# A nanobody at the strand edge of FlgA

The starting design is a nanobody modelled against FlgA, the flagellar basal body P-ring formation protein of Betaproteobacteria. All structures and binding effects described here are computed, and none has been measured. Residues are numbered sequentially along each chain, without an antibody scheme.

Target: MKNILQWTLFGALWCSMSAWAVPQQSHVEIRTLITAFVHEQTLNLPGQVTITVNEIDRRVSLPACPALEAFLPPGGQLLGNSTVGVRCIANMKQWTLFVPVHIKVSANLLIANSPLQQGHVLRAEDIGTQKSELAQTGVLTDPLQAIGKVLKYSVGARQVLKQDMLRAPYAVKQGQTVQIQIEKQGFKIHADGQALSNAAEGQTVQVKTSSGQVVSGVVQPDGAVSIRP

Starting design: QLQLQESGPGLVKPSETLSLTCTVSGGSVSDSGYFWGWIRQPPGKGLEWIGHIYNGVNTNYNPSLENRVTISVDTSKNQFSLKLSSVTAADTAVYYCAREPLVIYDGDFFDYRGQGTLVTVSS

The predicted pose of the binder on its target:
């Protein structure tokens, strides 16, 4: 009978202490971590990044974690509507939370100052800028990406310039006589041929030899065509 | 109790768009505690995550499916949908819609899924 009274008193005290709340993970701390993570992930993007982190649903109640890690989920994209994962990596009951975010990038996009025709070689005076949201792939933000390039088709005044509108200037032209270069065993062999198409430096071109044989090679900076065995 | 039911054509021709709808009952597609997602299982293979949507606008897609995926929500019908464009025989699979909680403890990324529907791209 002595031990029954002692157990009931200790049981009541332990029940009171078992009501001690585990510290809750601050939603503000999670959202701050996400903002810092997205900022780091977007450092190489041109322009101003605006990050909107969703409020975390109030029903989310997580144990405070001394070691949090932010990450992009599999299939994650940074720009636009996206999701950032935050996981507890401490030695405790681990959890992962997914938080929706919106990332907007505003940049100075390159535009044509005036109407420009197909085949035009872009000059600095042809290129202006317009601040706009980065919503399209392949837009240009550095004039050095465009100066000296050739328009593949005509563009209108104030049209946004894209990478796919531009090509490198041709180093060889269709019908041009070119030197064919073949390197074997430390020797360079040279022959003449006619280019069958236009090609820029680093592009592959077909060349018709004096014997009528067609070979493929890579255009060199000097306009020669290098053949690989 | 929450129930998810896939619906749509079981046969799709190559190069066309696969289109499926998930009807949600016993819950809301507008619930801020969940993503609404699609997964598939090709014959003899494991589960492949396709993508999900949050709050009708926030989407993530599997990069292996590139730009072929669109997931959307119709809140008036309590439904969400999958469109997969330019299908090939490799897209033949059992397709499941799923509810994905914001919080995961043990690595499971969904807590409910539908029965699944077989979609065959013309053999």

The binder's CDR3 loop lies alongside a target strand, with Leu102 and Ile104 making backbone hydrogen bonds to target Phe98 and Thr96. Binder Val103 rests on target Val60 and Leu62, and binder Tyr105 on target Lys93 and Trp95. In CDR1, Asp31 and Ser32 meet the charged target loop carrying Asp57 and Arg59, while binder Phe35 covers target Thr83, Phe98 and Pro100. CDR2 reaches target Asn81, Ser82, Thr83 and Pro100.

Each candidate is built from and compared with the reference, the best design so far.

## p.Phe35Ser, p.Tyr105Phe and p.Gly107Asp

These mutations give a large predicted loss, and the candidate cannot be placed reliably. Serine removes the ring covering target Phe98 and its neighbours, binder position 105 loses its hydroxyl, and position 107, previously without steady contact, gains a charge. Lost aromatic packing is a plausible cause, but the effects cannot be separated.

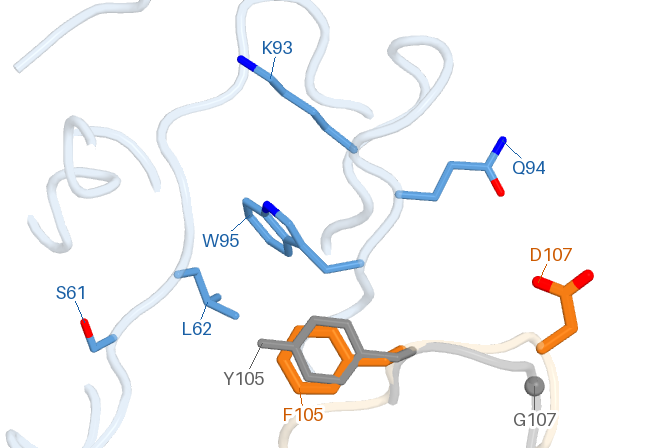
Mutations p.Tyr105Phe and p.Gly107Asp near target Lys93 and Trp95, with old side chains gray, new ones orange and target residues blue. Here and below, any dashes link polar atoms that lie close in one sampled model; only those that persist from model to model count as bonds in the text.

## p.Gly33Asp

This mutation is predicted to impair binding severely, leaving no dependable pose. Binder Gly33 only grazes target Asp57 and Arg59. An aspartate may be repelled by the former, or the loop may need glycine's flexibility.

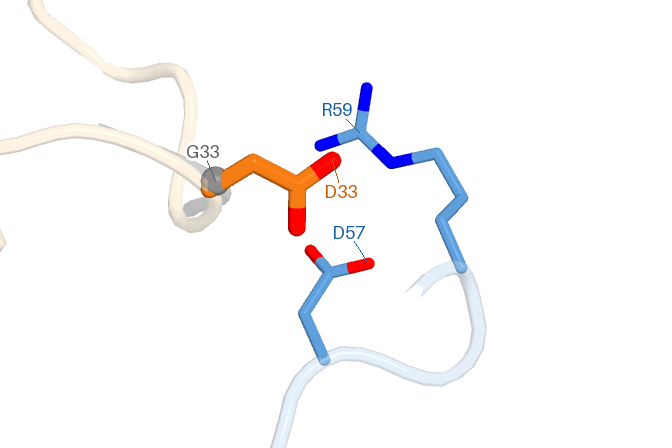
Mutation p.Gly33Asp, overlaid on the reference pose beside target Asp57 and Arg59.

## p.Leu102Arg

Arginine here is predicted to destabilize the complex greatly. Binder Leu102 pairs its backbone with target Phe98, whereas the candidate has no trustworthy placement. A long, charged side chain probably suits this largely nonpolar site poorly.

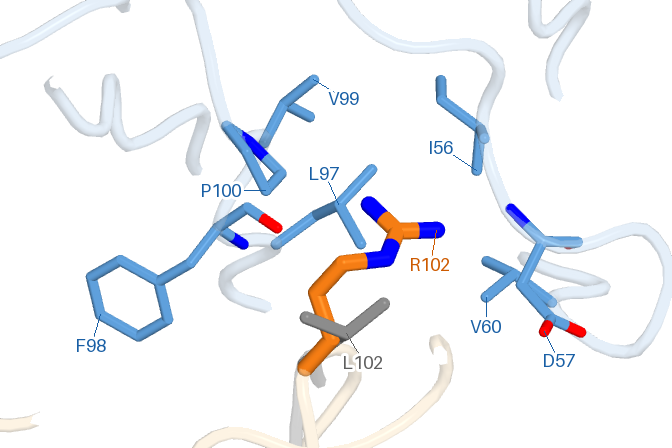
Mutation p.Leu102Arg, overlaid on the reference pose near target Val60, Leu97 and Phe98.

## p.Val57Ile, p.Asn58Asp and p.Ile104Pro

A large predicted loss follows, with the binding mode unresolved. Proline lacks an amide hydrogen, so it could disrupt the pairing of binder position 104 with target Thr96. The new charge at binder position 58, where asparagine bonds to the backbone of target Ser82, may also contribute.

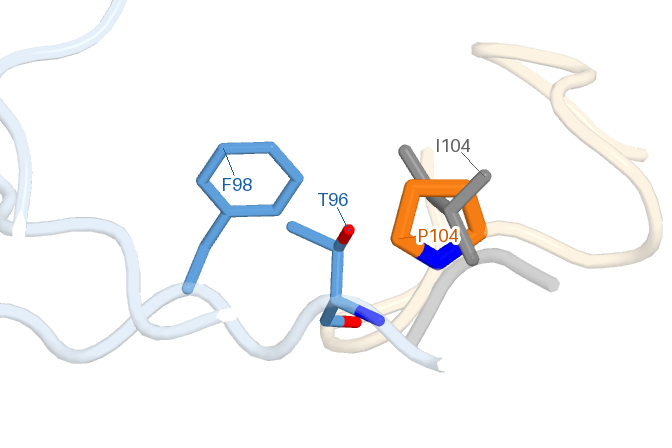
Mutation p.Ile104Pro, superimposed on the reference pose at target Thr96 and Phe98.

## p.Asp31Pro, p.Asn60Asp and p.Tyr105Met

Together these are predicted to impair binding sharply, and no convincing pose emerges. They replace the side chains that form a salt bridge with target Arg59, hydrogen-bond to target Thr83 and lie against target Lys93 and Trp95. Any could be responsible.

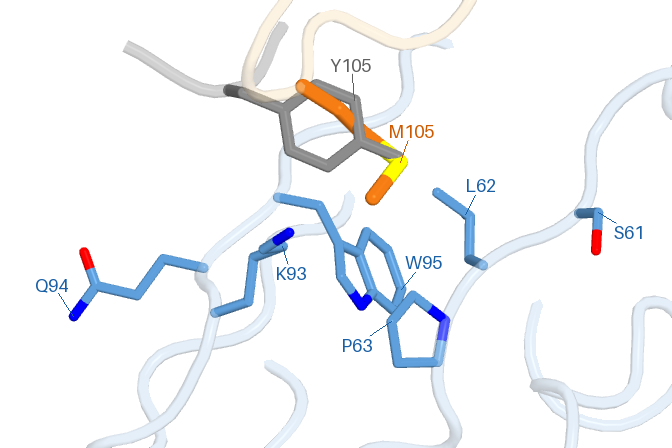
Mutation p.Tyr105Met near target Leu62, Lys93 and Trp95.

## p.Asn60Ala

Predicted binding is essentially unchanged by this mutation. Alanine gives up the hydrogen bond to target Thr83 and merely brushes target Gly75, suggesting that the bond is worth little. The starting design remains the reference.

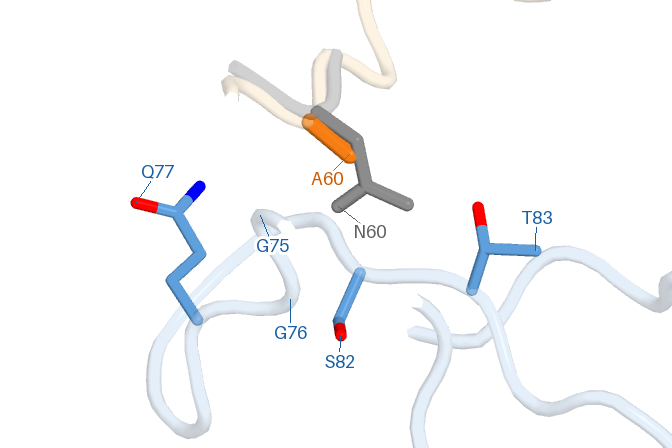
Mutation p.Asn60Ala near target Gly75 and Thr83.

## p.Tyr54Ile, p.Leu102Ile and p.Phe110Leu

This combination gives a large predicted gain. Binder Ile102 keeps the backbone bond to target Phe98 and adds packing against target Leu97. Isoleucine branches at its β-carbon and favors extended backbones, which may suit strand pairing.

Binder Ile54 meets target Pro100 as tyrosine does, binder position 110 still has no steady contact, and binder Asn60 loses its bond to target Thr83. This candidate alone cannot apportion credit. All three mutations pass into the new reference.

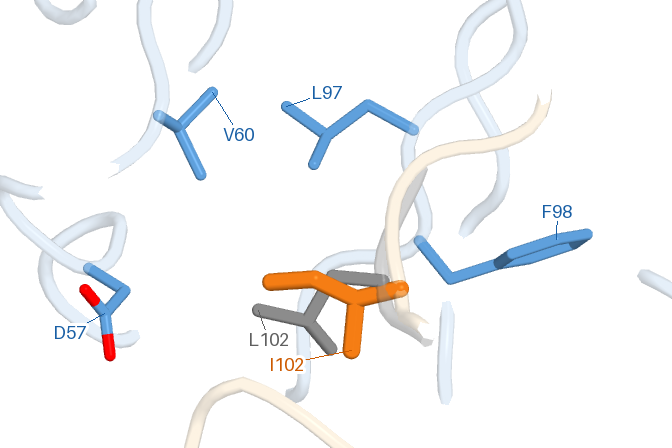
Mutation p.Leu102Ile beside target Val60, Leu97 and Phe98.

## p.Thr59Gln, p.Ile102Val and p.Val103Lys

These changes are predicted to destabilize the complex severely, and its geometry becomes uncertain. Valine shortens the side chain touching target Leu97, while lysine brings charge to a nonpolar contact with target Val60. Either could be costly, whereas binder Thr59 has little contact to lose.

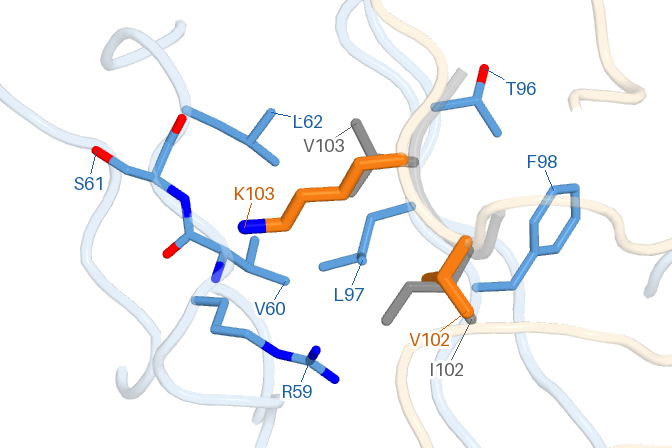
Mutations p.Ile102Val and p.Val103Lys, overlaid on the reference pose near target Val60, Leu62 and Leu97.

## p.Asn60Phe

Phenylalanine here brings a large predicted loss. Where asparagine only skims the surface, the ring presses on target Ser82 and Thr83, and binder Phe35 loses its own contact with target Thr83. Since alanine is tolerated in the starting design, excess bulk is a likely explanation.

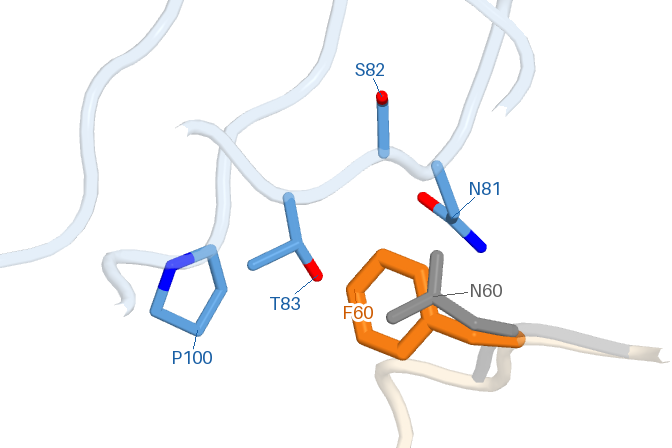
Mutation p.Asn60Phe near target Ser82 and Thr83, with the reference binder laid onto the new pose.

## p.Ile102Leu

Restoring leucine is predicted to impair binding greatly. The backbone bond to target Phe98 survives, but packing on target Leu97 disappears. Binder Ser32 also loses its bond to target Asp57, and binder Phe35 its contact with target Thr83. This reversion isolates position 102: the two residues are isomers, so shape appears to matter beyond hydrophobicity.

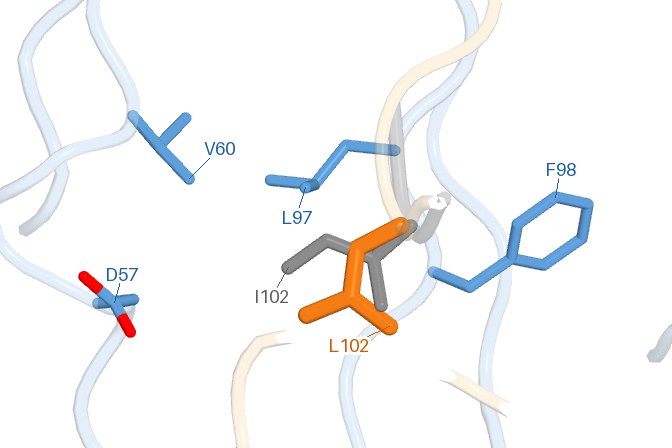
Mutation p.Ile102Leu beside target Asp57, Leu97 and Phe98.

## p.Tyr61Leu, p.Ile102Leu and p.Ile104Phe

The outcome is a large predicted loss, without a reliable pose. Leucine at binder position 102 may suffice to explain it. Little can therefore be concluded about replacing binder Tyr61 and Ile104, whose backbones bond to target Gly75 and Thr96, respectively.

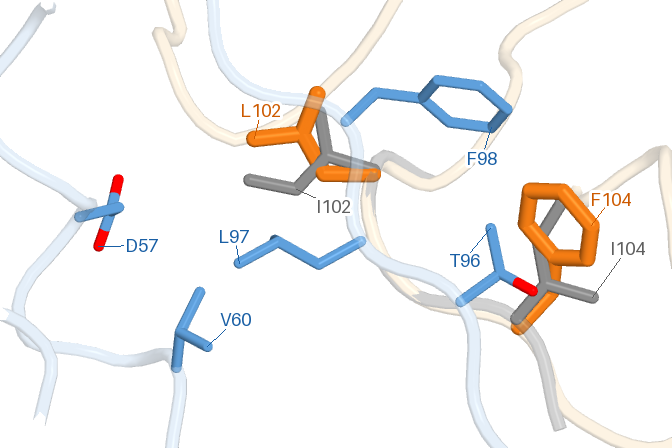
Mutations p.Ile104Phe and p.Ile102Leu along target Thr96, Leu97 and Phe98.

## p.Asn58Phe

This mutation is predicted to improve binding. Asparagine touches target Asn81 and Pro100 and hydrogen-bonds to the backbones of target Ser82 and Val101. Phenylalanine forfeits those bonds but lies against all of these residues. Broad contact, with no amide to strip of water, plausibly repays the loss. The candidate becomes the reference.

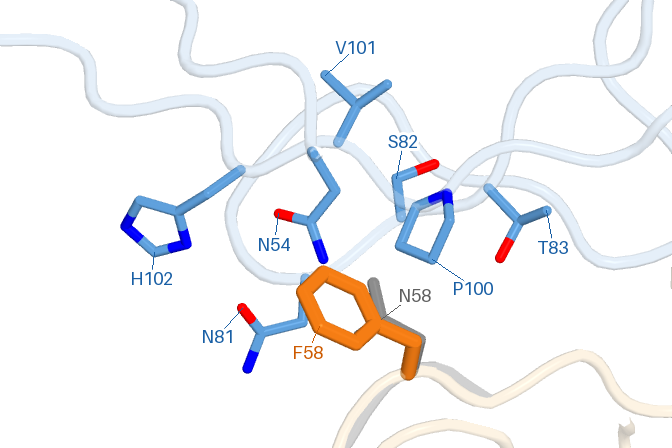
Mutation p.Asn58Phe among target Asn81, Ser82, Pro100 and Val101.

## p.Phe35Ser, p.Ile54Leu and p.Phe58Ser

This set is predicted to destabilize the complex greatly, leaving the binder's position unclear. The serines remove the rings covering target Thr83 and Phe98 and the patch around target Pro100. That probably matters more than exchanging binder Ile54, which now only grazes that proline.

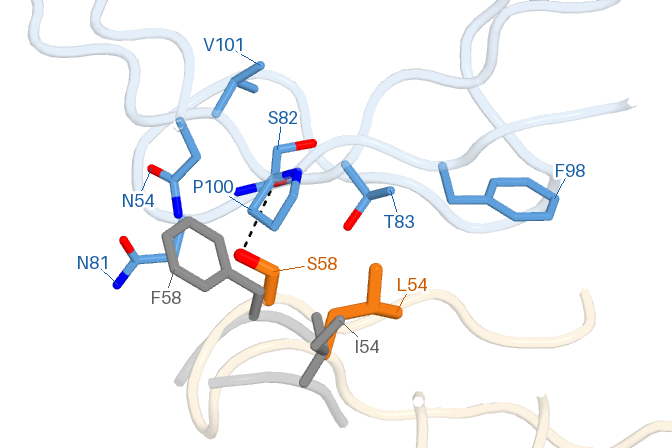
Mutations p.Phe58Ser and p.Ile54Leu near target Asn81, Ser82 and Pro100.

## p.Ser32Asp, p.Asn60Gln and p.Ile102Lys

A severe predicted loss accompanies these mutations, and no pose is credible. Aspartate replaces a hydrogen-bond partner of target Asp57 with a like charge, and lysine replaces the isoleucine now resting on target Val60 and Leu97. Both look unfavorable, although neither is separated from the lengthening at binder position 60.

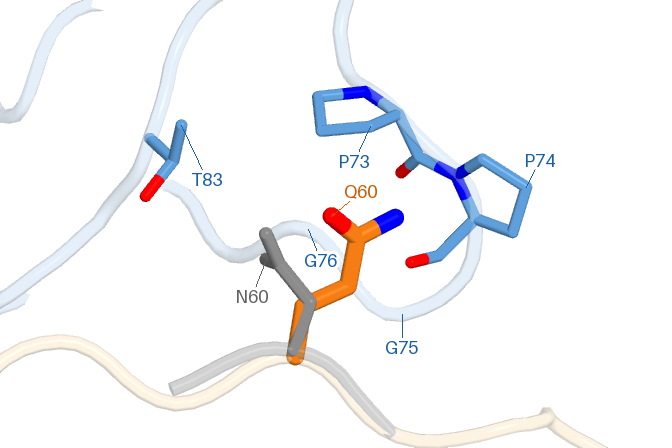
Mutation p.Asn60Gln, superimposed on the reference pose near target Pro74, Gly75 and Thr83.

## p.Asp31Tyr

Tyrosine here is predicted to impair binding. It removes a like charge near target Asp57 but also the salt bridge to target Arg59, and scarcely touches either. Binder Asp106 gains packing and a backbone bond with target Gln94, apparently too little to compensate.

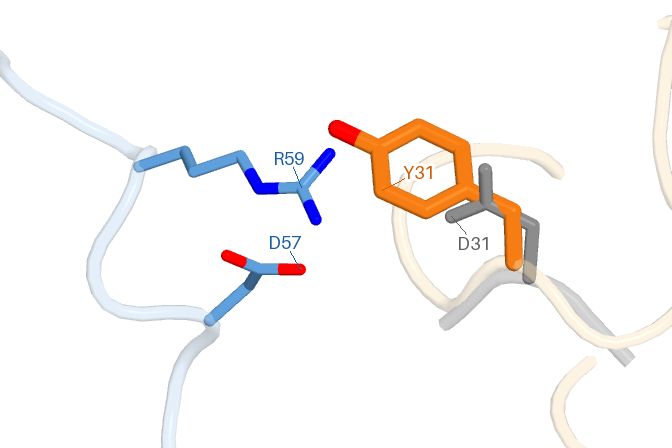
Mutation p.Asp31Tyr beside target Asp57 and Arg59.

## p.Ile102Asp

This substitution yields a large predicted loss and no dependable placement. A carboxylate is costly to bury and is presumably a poor replacement for isoleucine against nonpolar target Val60 and Leu97.

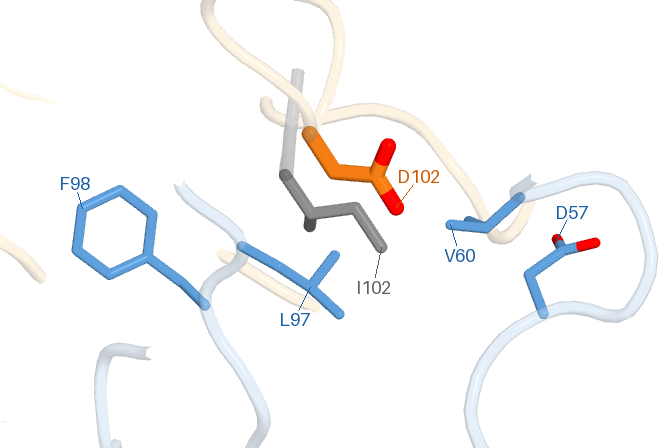
Mutation p.Ile102Asp near target Val60, Leu97 and Phe98.

## p.Ser32Gly, p.Gly33Leu and p.Ile102Leu

These mutations are predicted to destabilize the complex. Binder Gly32 lacks serine's bond to target Asp57, and binder Leu102 loses the packing on target Val60 and Leu97. Among other shifts, binder Leu33 settles against target Asp57 and Arg59, and binder Asp108 forms a salt bridge with target Lys93. These additions may explain why the loss is milder than with p.Ile102Leu alone, though the references differ.

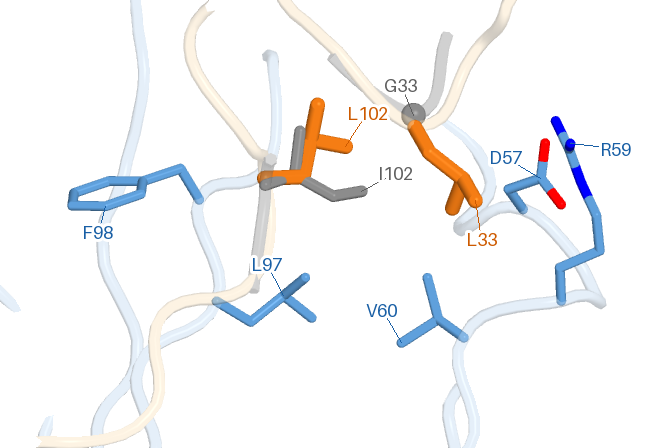
Mutations p.Ile102Leu and p.Gly33Leu near target Asp57, Arg59, Val60 and Leu97.

## The resulting design

The best design carries p.Tyr54Ile, p.Asn58Phe, p.Leu102Ile and p.Phe110Leu. It shows a large predicted gain over the start, with moderate confidence in its modelled interface.

Final design: QLQLQESGPGLVKPSETLSLTCTVSGGSVSDSGYFWGWIRQPPGKGLEWIGHIINGVFTNYNPSLENRVTISVDTSKNQFSLKLSSVTAADTAVYYCAREPIVIYDGDFLDYRGQGTLVTVSS

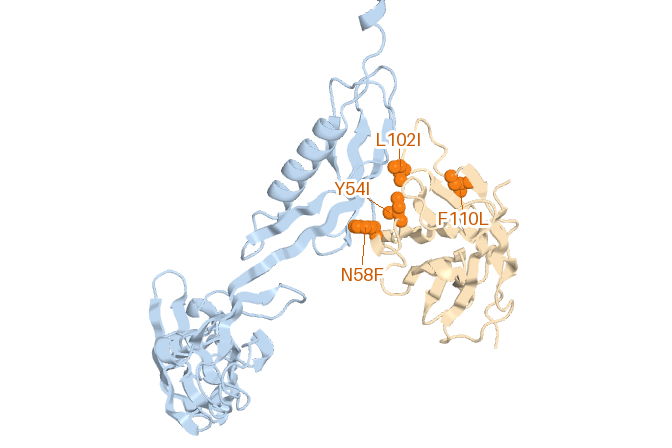
The whole final complex, with FlgA pale blue, the binder pale orange and side chains that differ from the start as orange spheres.

## What FlgA asks of a binder

The predictions favor a CDR3 that pairs its backbone with target Thr96 and Phe98. The clearest preference is isoleucine at binder position 102, against target Val60 and Leu97. Binder Val103, Ile104 and Tyr105 extend this packing, though none is varied alone.

The models also favor phenylalanine at binder position 58, over the patch around target Ser82 and Pro100, and an acidic residue at binder position 31, facing target Arg59. The binder's aromatic Phe35 and hydrogen-bonding Ser32 appear useful on evidence from combined mutations, while the separate contributions of its Ile54 and Leu110 remain unknown.

Within the binder, the predictions argue against leucine or charge at position 102, aspartate at 33 and a bulky ring at 60, and more tentatively against proline in the paired strand. They reward added contact mainly when it leaves the neighbouring interactions intact.